Student: This site poses an awkward chemical problem. A greasy patch lies on β-strands, with arginines and acidic residues close by, so a binder has to cover the oily part without leaving charges badly matched. The target is a DUF4258 domain-containing protein from Alphaproteobacteria, and the binder is a nanobody.
Target sequence: MAFSMTRHARERTTARNIPPMIVEMIVEYGDSRECGAGARSYVLTGNSMRAIRKVAGKEIAKVIEPYRTQKAYVIENAGRIITAAFAYTH
Starting nanobody sequence: EVQLVESGGGLVQPGGSLRLSCAASGGTSSFGFWGWFRQAPGKEREFVAAINSGDGDTAYADSVKGRFTISADNSKNTAYLQMNSLKPEDTAVYYCAKMRDVWELDWGQGTLVTVSS

The two are predicted to dock like this:
């Protein structure tokens, strides 16, 4: 299994608190839904973590799990990452 | 439930400036995403700018980079779009978006910006 960072993800995430590899994992394995005007939101779920463990292995899944529990999310529009951030709920 | 009210649109000459505002009311969001989108006549709605008010990160469409600046004021639950060096190509209805839920954005009604001599 090989992961590669997309050009859009790299360009969008170099000034963010979320590493580009993690953004790519959220986009590739996250659950997603269209949220209007062609924008799509992505977030890691339990199903996401099962898929990551199966494809990339247990050690990679351990690195990524904190981003699921902290509700890291990505919004994409037309192939461009327009935000990648942690939810600040409460 | 959350209401977004855009203001600040109008008619302006090329090279001019406008500042759009988007005030949110009727609820609070736990997410910091604000976005501005626009739709020119006969075209699809397109992304213009976004800010995450939690960490200040911004993103801009290439066509507006260097000319437009998005900002947010958490105390007023308001986002702004400062538009400088306006061109006829910027003519559009501008829509504000705010994340209500990880899966949903709320949208404003739109404010018309016309750039014409």
């Amino acid at each position: 299994m090989a992961f590669s960072m997309t050009r859009h993800a790299r360009e969008r995430t170099t000034a963010r608190n979320i590493p580009p590899m993690i953004v790519e994992m959220i986009v590739e394995y996250g659950d997603s839904r269209e949220c209007g005007a062609g924008a799509r939101s992505y977030v890691l779920t339990g199903n996401s973590m099962r898929a990551i463990r199966k494809v990339a292995g247990k050690e990679i899944a351990k690195v990524i799990e904190p981003y699921r529990t902290q509700k890291a999310y990505v919004i994409e529009n037309a192939g461009r990452i327009i935000t990648a951030a942690f939810a600040y709920t409460h | 439930e959350v209401q977004l009210v855009e203001s600040g649109g109008g008619l302006v000459q090329p090279g001019g400036s406008l500042r759009l505002s988007c005030a949110a009311s009727g609820g609070t969001s736990s997410f910091g995403f604000w976005g501005w989108f626009r739709q020119a006549p006969g075209k699809e709605r397109e992304f213009v700018a976004a800010i995450n008010s939690g960490d200040g990160d911004t993103a801009y469409a290439d066509s507006v980079k260097g000319r437009f600046t998005i900002s947010a004021d958490n105390s007023k639950n308001t986002a702004y779009l400062q538009m400088n060096s306006l061109k006829p190509e910027d003519t559009a209805v501008y829509y504000c978006a705010k994340m209500r839920d990880v899966w949903e954005l709320d949208w404003g009604q739109g404010t018309l910006v016309t750039v014409s001599s």
How does the starting nanobody meet that surface?

Tutor: Everything we say about binding here rests on computed structures, not on measurements. Numbering simply counts along each chain, not by an antibody scheme. In the starting model, our first reference, binder F33 in CDR1 packs on target I75, I82 and T83. In CDR3, M99 covers target Y73 and I75, W103 lies over D31, S32, R33 and V43, and L105 meets C35. The framework helps too: F37 and R45 pack on target A37, and D62 forms a salt bridge with target R80.

Student: Take the mutant G32V/A59P, with one mutation in CDR1 and one in CDR2. How does it do?

Tutor: It is predicted to be deleterious, so the reference stays. G32 rests lightly against target Y73 and Y88, and A59 packs on target I82. With both mutations the model no longer settles on a reliable pose, so there are no new contacts to read. Added bulk in a tight fit may be the cause, but the pair doesn't show which mutation matters.

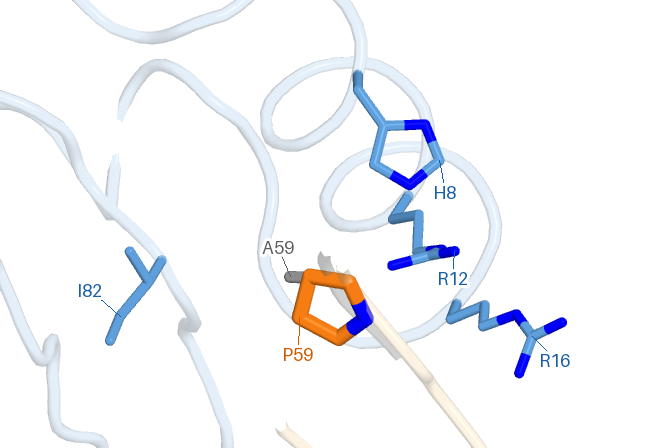
Close-up of A59P, with the old side chain in gray, the new one in orange and target residues H8, R12, R16 and I82 in blue. Dashes in these pictures mark polar contacts in a single prediction; some don't hold up in repeat predictions, and the text doesn't count them.

Student: Next is G54S/D55K, two neighbours in CDR2.

Tutor: This mutant is also predicted to impair binding, and the reference is unchanged. Before, G54 makes slight contact with target Y88, and D55 with target N17. Afterwards the pose is too uncertain to interpret. Lysine places a positive charge near target R16, which may be unfavourable, though G54S could contribute.

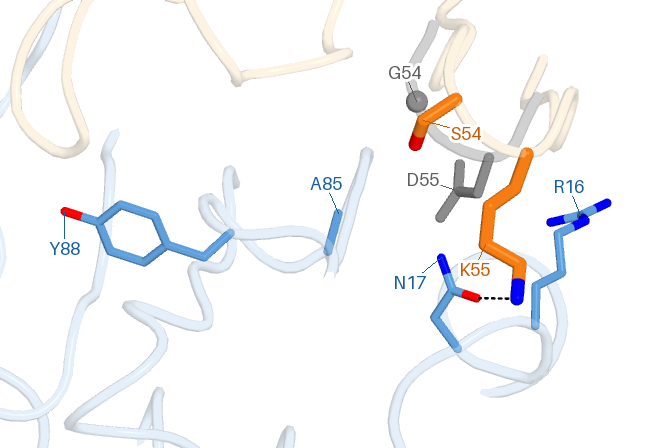
Close-up of D55K and G54S with target residues R16, N17, A85 and Y88.

Student: What about S30P/F31Y in CDR1 together with V102P/W103Y in CDR3?

Tutor: Taken together, they are predicted to be neutral, and the reference is kept. P30 keeps the backbone-to-backbone H-bond with target Y88, Y31 still packs on Y73 and A87, and P102 still bonds to S41 through its backbone and packs on V43. Y103 gains an H-bond to target D31 but gives up packing on D31 and S32. The contacts are largely conserved, which fits the small effect.

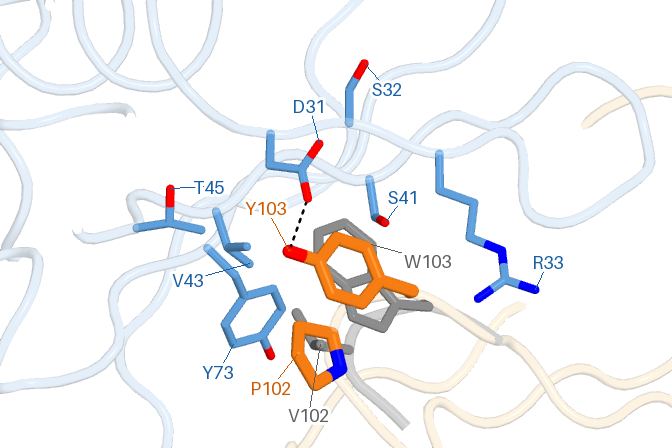
Close-up of W103Y and V102P with target residues D31, S32, R33, S41, V43, T45 and Y73.

Student: Now F31V in CDR1 with N52A in CDR2?

Tutor: That mutant is predicted to be strongly deleterious, and the reference stands. F31 packs on target Y73 and A87, while the N52 side chain H-bonds to Y73. The mutant has no dependable pose. Both replacements are smaller, and losing an aromatic ring along with an H-bonding group is a plausible reason. Their separate effects are unknown.

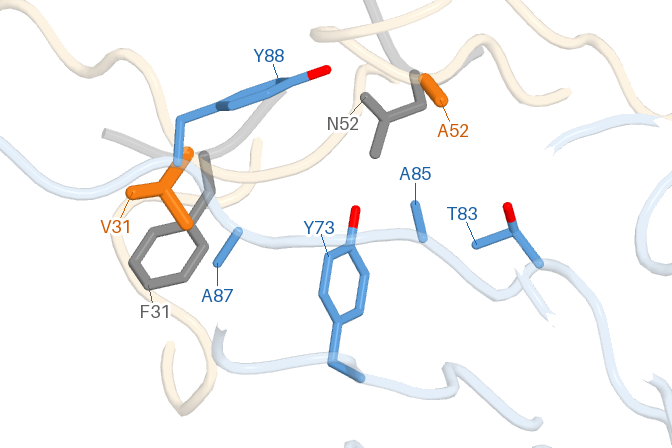
Close-up of F31V and N52A with target residues Y73, T83, A85, A87 and Y88.

Student: And D55N/W103Y, which joins a CDR2 mutation to one in CDR3?

Tutor: The prediction is beneficial, so this mutant becomes the reference, carrying N55 and Y103. N55 still touches target N17 lightly and now reaches A84 and A85. Y103 keeps the tryptophan's packing on D31, S32, R33 and V43 and adds an H-bond to D31, while N52 gains one to T83. A hydroxyl beside an acid is a sensible match, but the two mutations aren't separated.

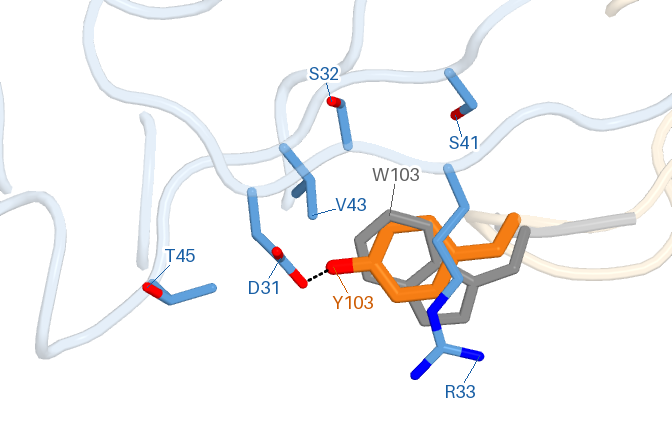
Close-up of W103Y with target residues D31, S32, R33, S41, V43 and T45.

Student: Let's look at N52K alone, in CDR2.

Tutor: N52K is predicted to be highly deleterious; the reference remains. The asparagine side chain H-bonds to target Y73 and T83, and with lysine the model loses confidence in the whole arrangement. Lysine is longer and charged, so it probably can't take the place of the compact, neutral amide.

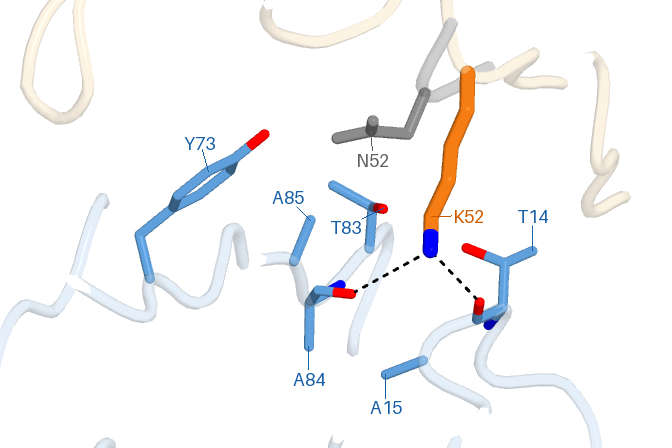
Close-up of N52K with target residues T14, A15, Y73, T83, A84 and A85.

Student: How about D57S in CDR2 with M99V in CDR3?

Tutor: Binding is predicted to be impaired, and we keep the reference. D57 forms a salt bridge with target R16 and H-bonds to its backbone, whereas S57 holds no lasting contact. V99 only grazes I75, where M99 packs on both Y73 and I75. New contacts appear elsewhere, including a salt bridge from binder E104 to target R33, but they don't make up the difference. Both new side chains are smaller, which may explain the loss, with the shares unresolved.

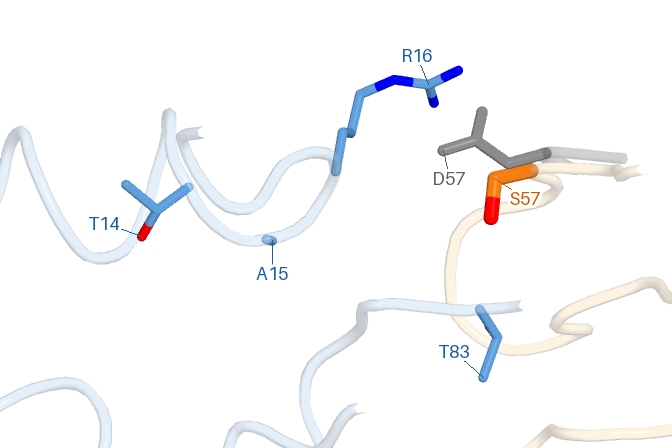
Close-up of D57S with target residues T14, A15, R16 and T83.

Student: Then N55R/D57L, both in CDR2?

Tutor: It is predicted to be deleterious, and the reference does not change. N55 has light contacts with target N17, A84 and A85, and D57 pairs with R16. The mutant's placement is unreliable. R55 may bring positive charge too near target R16, but this pair alone can't say what L57 does.

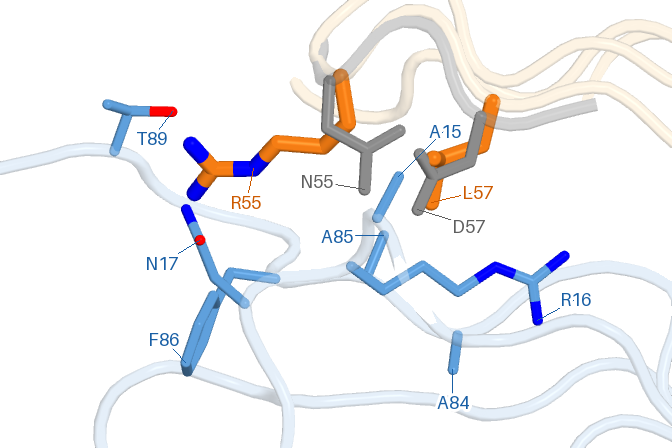
Close-up of N55R and D57L with target residues A15, R16, N17, A84, A85, F86 and T89.

Student: A larger change in the same loop is A50Y/N52I/D57E/A59W.

Tutor: The mutant is predicted to impair binding severely, leaving the reference in place. A50 and A59 both pack on target I82, N52 H-bonds to Y73 and T83, and D57 engages R16. None of this can be traced in the mutant, whose pose is not trustworthy. Two large aromatic rings in place of alanines probably crowd the space near I82, though four mutations at once hide the individual effects.

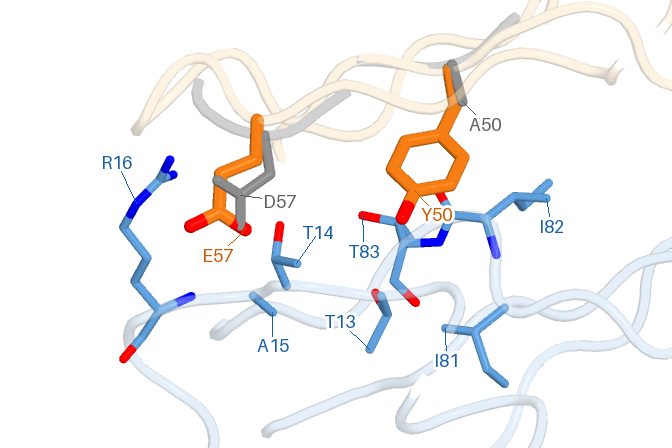
Close-up of D57E and A50Y, with the mutant laid onto the earlier design's pose, and target residues T13, T14, A15, R16, I81, I82 and T83.

Student: G32L changes only the CDR1 glycine. What happens?

Tutor: It is predicted to be strongly deleterious, so the reference holds. G32 H-bonds to target Y73 through its backbone, and the leucine mutant gives no reliable pose. There is probably no room for a side chain here, which would also fit the earlier mutant containing G32V.

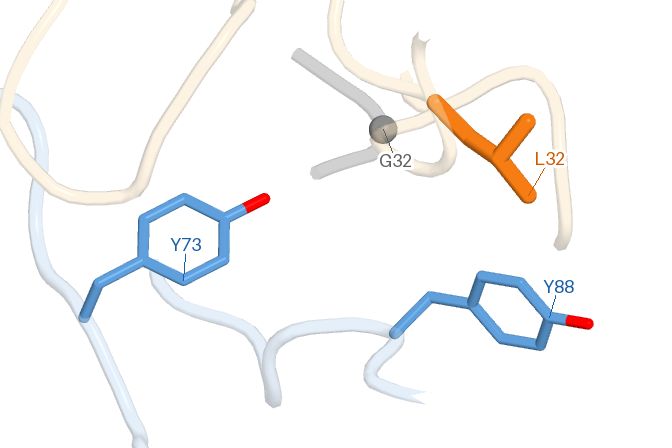
Close-up of G32L with target residues Y73 and Y88.

Student: And D57L by itself?

Tutor: D57L is predicted to improve binding, and it joins the reference. The salt bridge and H-bond to target R16 disappear, and L57 packs on T83 and A84 instead. A greasy side chain seems to suit that spot, whereas S57 found no replacement contact. Since N55R/D57L did worse against the same reference, suspicion there now falls on N55R.

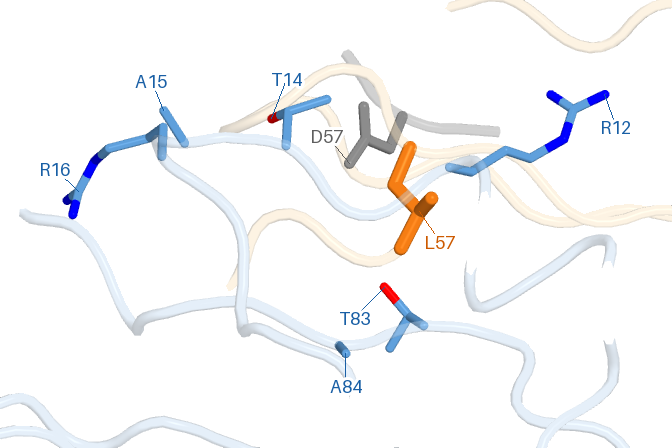
Close-up of D57L with target residues R12, T14, A15, R16, T83 and A84.

Student: What does M99T do in CDR3?

Tutor: A large deleterious effect is predicted, and the reference is retained. M99 packs on target Y73 and I75, and with threonine the model finds no convincing pose. Threonine is shorter and more polar, so it likely covers this greasy pair poorly.

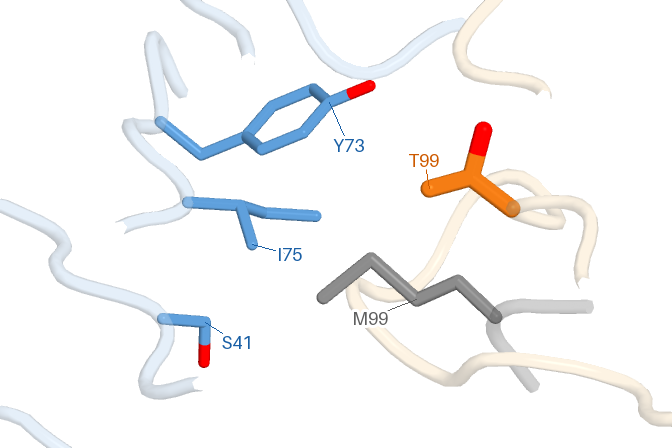
Close-up of M99T with target residues S41, Y73 and I75.

Student: Further along CDR3, L105F?

Tutor: This one is predicted to be beneficial and becomes part of the reference. L105 packs on target C35 alone; F105 also reaches G36, A39 and I75, and pairs backbone to backbone with C35. V102 gains packing on Y73, while S30 loses an H-bond to the backbone of Y88. The larger aromatic surface probably accounts for the wider coverage.

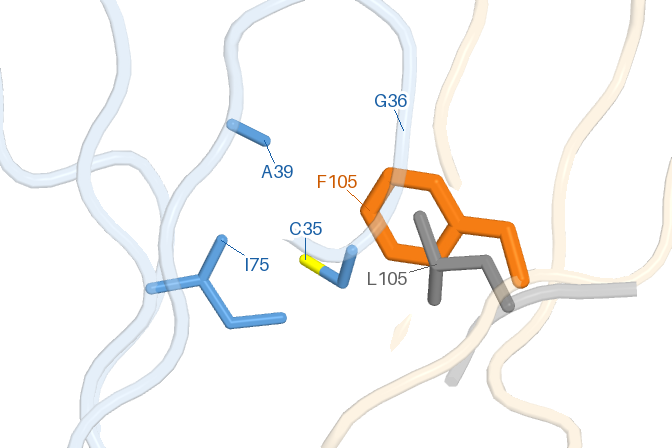
Close-up of L105F with target residues C35, G36, A39 and I75.

Student: Back in CDR2, what about S53L?

Tutor: The predicted effect is deleterious, and the reference is not replaced. S53 H-bonds to target Y88, while L53 makes no steady contact with the target. Y103 also stops packing on S41. Leucine's side chain can't form the H-bond that serine provides, which is the likeliest reason.

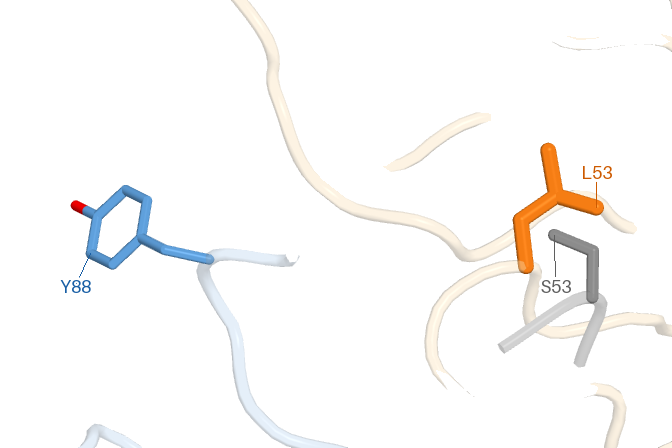
Close-up of S53L with target residue Y88.

Student: And its neighbour, G54F?

Tutor: G54F is predicted to be neutral, and the reference stays put. The glycine's backbone H-bond to target Y88 gives way to ring packing on the same residue, and S30 regains its H-bond to the Y88 backbone. One kind of contact seems to stand in for another.

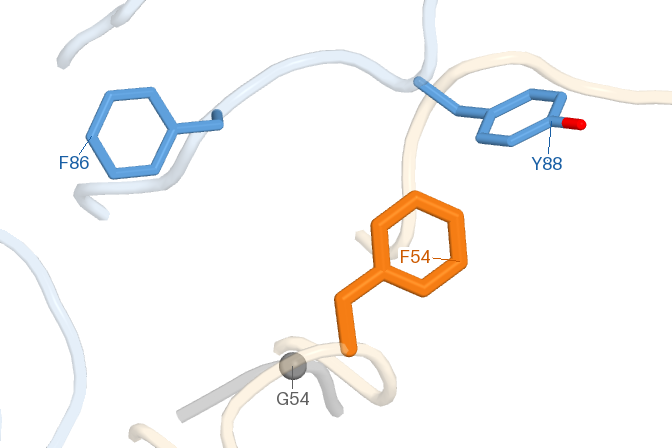
Close-up of G54F with target residues F86 and Y88.

Student: Now S30P/F31Y/G54F/M99L, spread over all three CDRs.

Tutor: Together they are predicted to be beneficial, and all four enter the reference. P30 keeps its backbone bond to target Y88 and now packs on it, as F54 does. Y31 still covers Y73 and A87, and L99 still covers Y73 and I75. Against that, F105 loses I75 and W107 loses G36. The contacts don't fully explain the gain, and no single mutation can claim it.

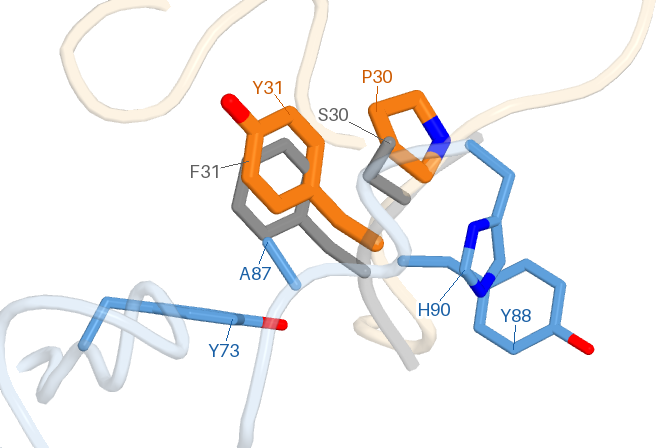
Close-up of S30P and F31Y with target residues Y73, A87, Y88 and H90.

Student: And F54W/L57S/L99Y/E104T?

Tutor: It is predicted to be severely deleterious, so the reference stands. W54 still packs on target Y88, and Y99 even adds an H-bond to S41 while covering Y73 and I75. T104 touches C35 as lightly as E104 did. But S57 barely meets R16 and T83, A50 lets go of I82, and V102 loses both its bond to S41 and its packing on Y73. Losing the greasy leucine at 57 may matter, though the mutations aren't separated.

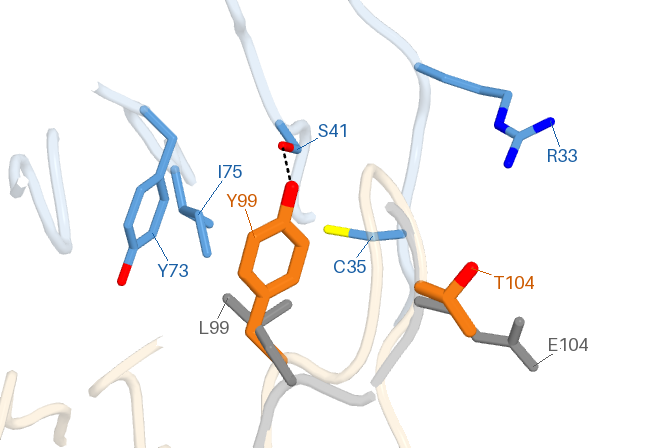
Close-up of L99Y and E104T with target residues R33, C35, S41, Y73 and I75.

Student: So which design finishes as the best?

Tutor: The one carrying S30P/F31Y/G54F/D55N/D57L/M99L/W103Y/L105F. It is predicted to improve binding by a large margin over the start.
Final nanobody sequence: EVQLVESGGGLVQPGGSLRLSCAASGGTSPYGFWGWFRQAPGKEREFVAAINSFNGLTAYADSVKGRFTISADNSKNTAYLQMNSLKPEDTAVYYCAKLRDVYEFDWGQGTLVTVSS

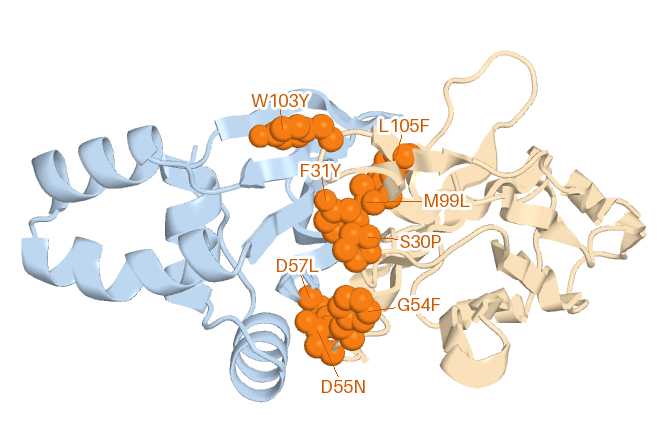
The whole final complex, with the target in pale blue, the binder in pale orange and the side chains that differ from the start as orange spheres.

Student: What, then, does this target want from a binder?

Tutor: The predictions favor greasy cover over the strands, with a few well-placed polar groups. At binder position 99, a long aliphatic side chain, methionine or leucine, suits target Y73 and I75; threonine does badly, and valine and tyrosine appear only in losing combinations. Position 105 favors phenylalanine over C35 and its neighbours. Position 57 favors leucine against T83 and A84, and serine there looks poor, though never tested alone.

Other positions need restraint. Keep glycine at 32, the compact amide at 52 for Y73 and T83, and serine at 53 for Y88. Small alanines at 50 and 59 sit well against I82, and the bulkier replacements seen there came only in losing groups. An aromatic ring at 31 covers Y73 and A87, and tyrosine is tolerated at 103 beside D31 and R33. At 54, glycine and phenylalanine look equivalent when swapped alone.

Above all, avoid adding positive charge at 55, near target R16: lysine and arginine both appear in mutants predicted to be worse, while asparagine sits in the final design. That lesson keeps some doubt, because each came with a partner.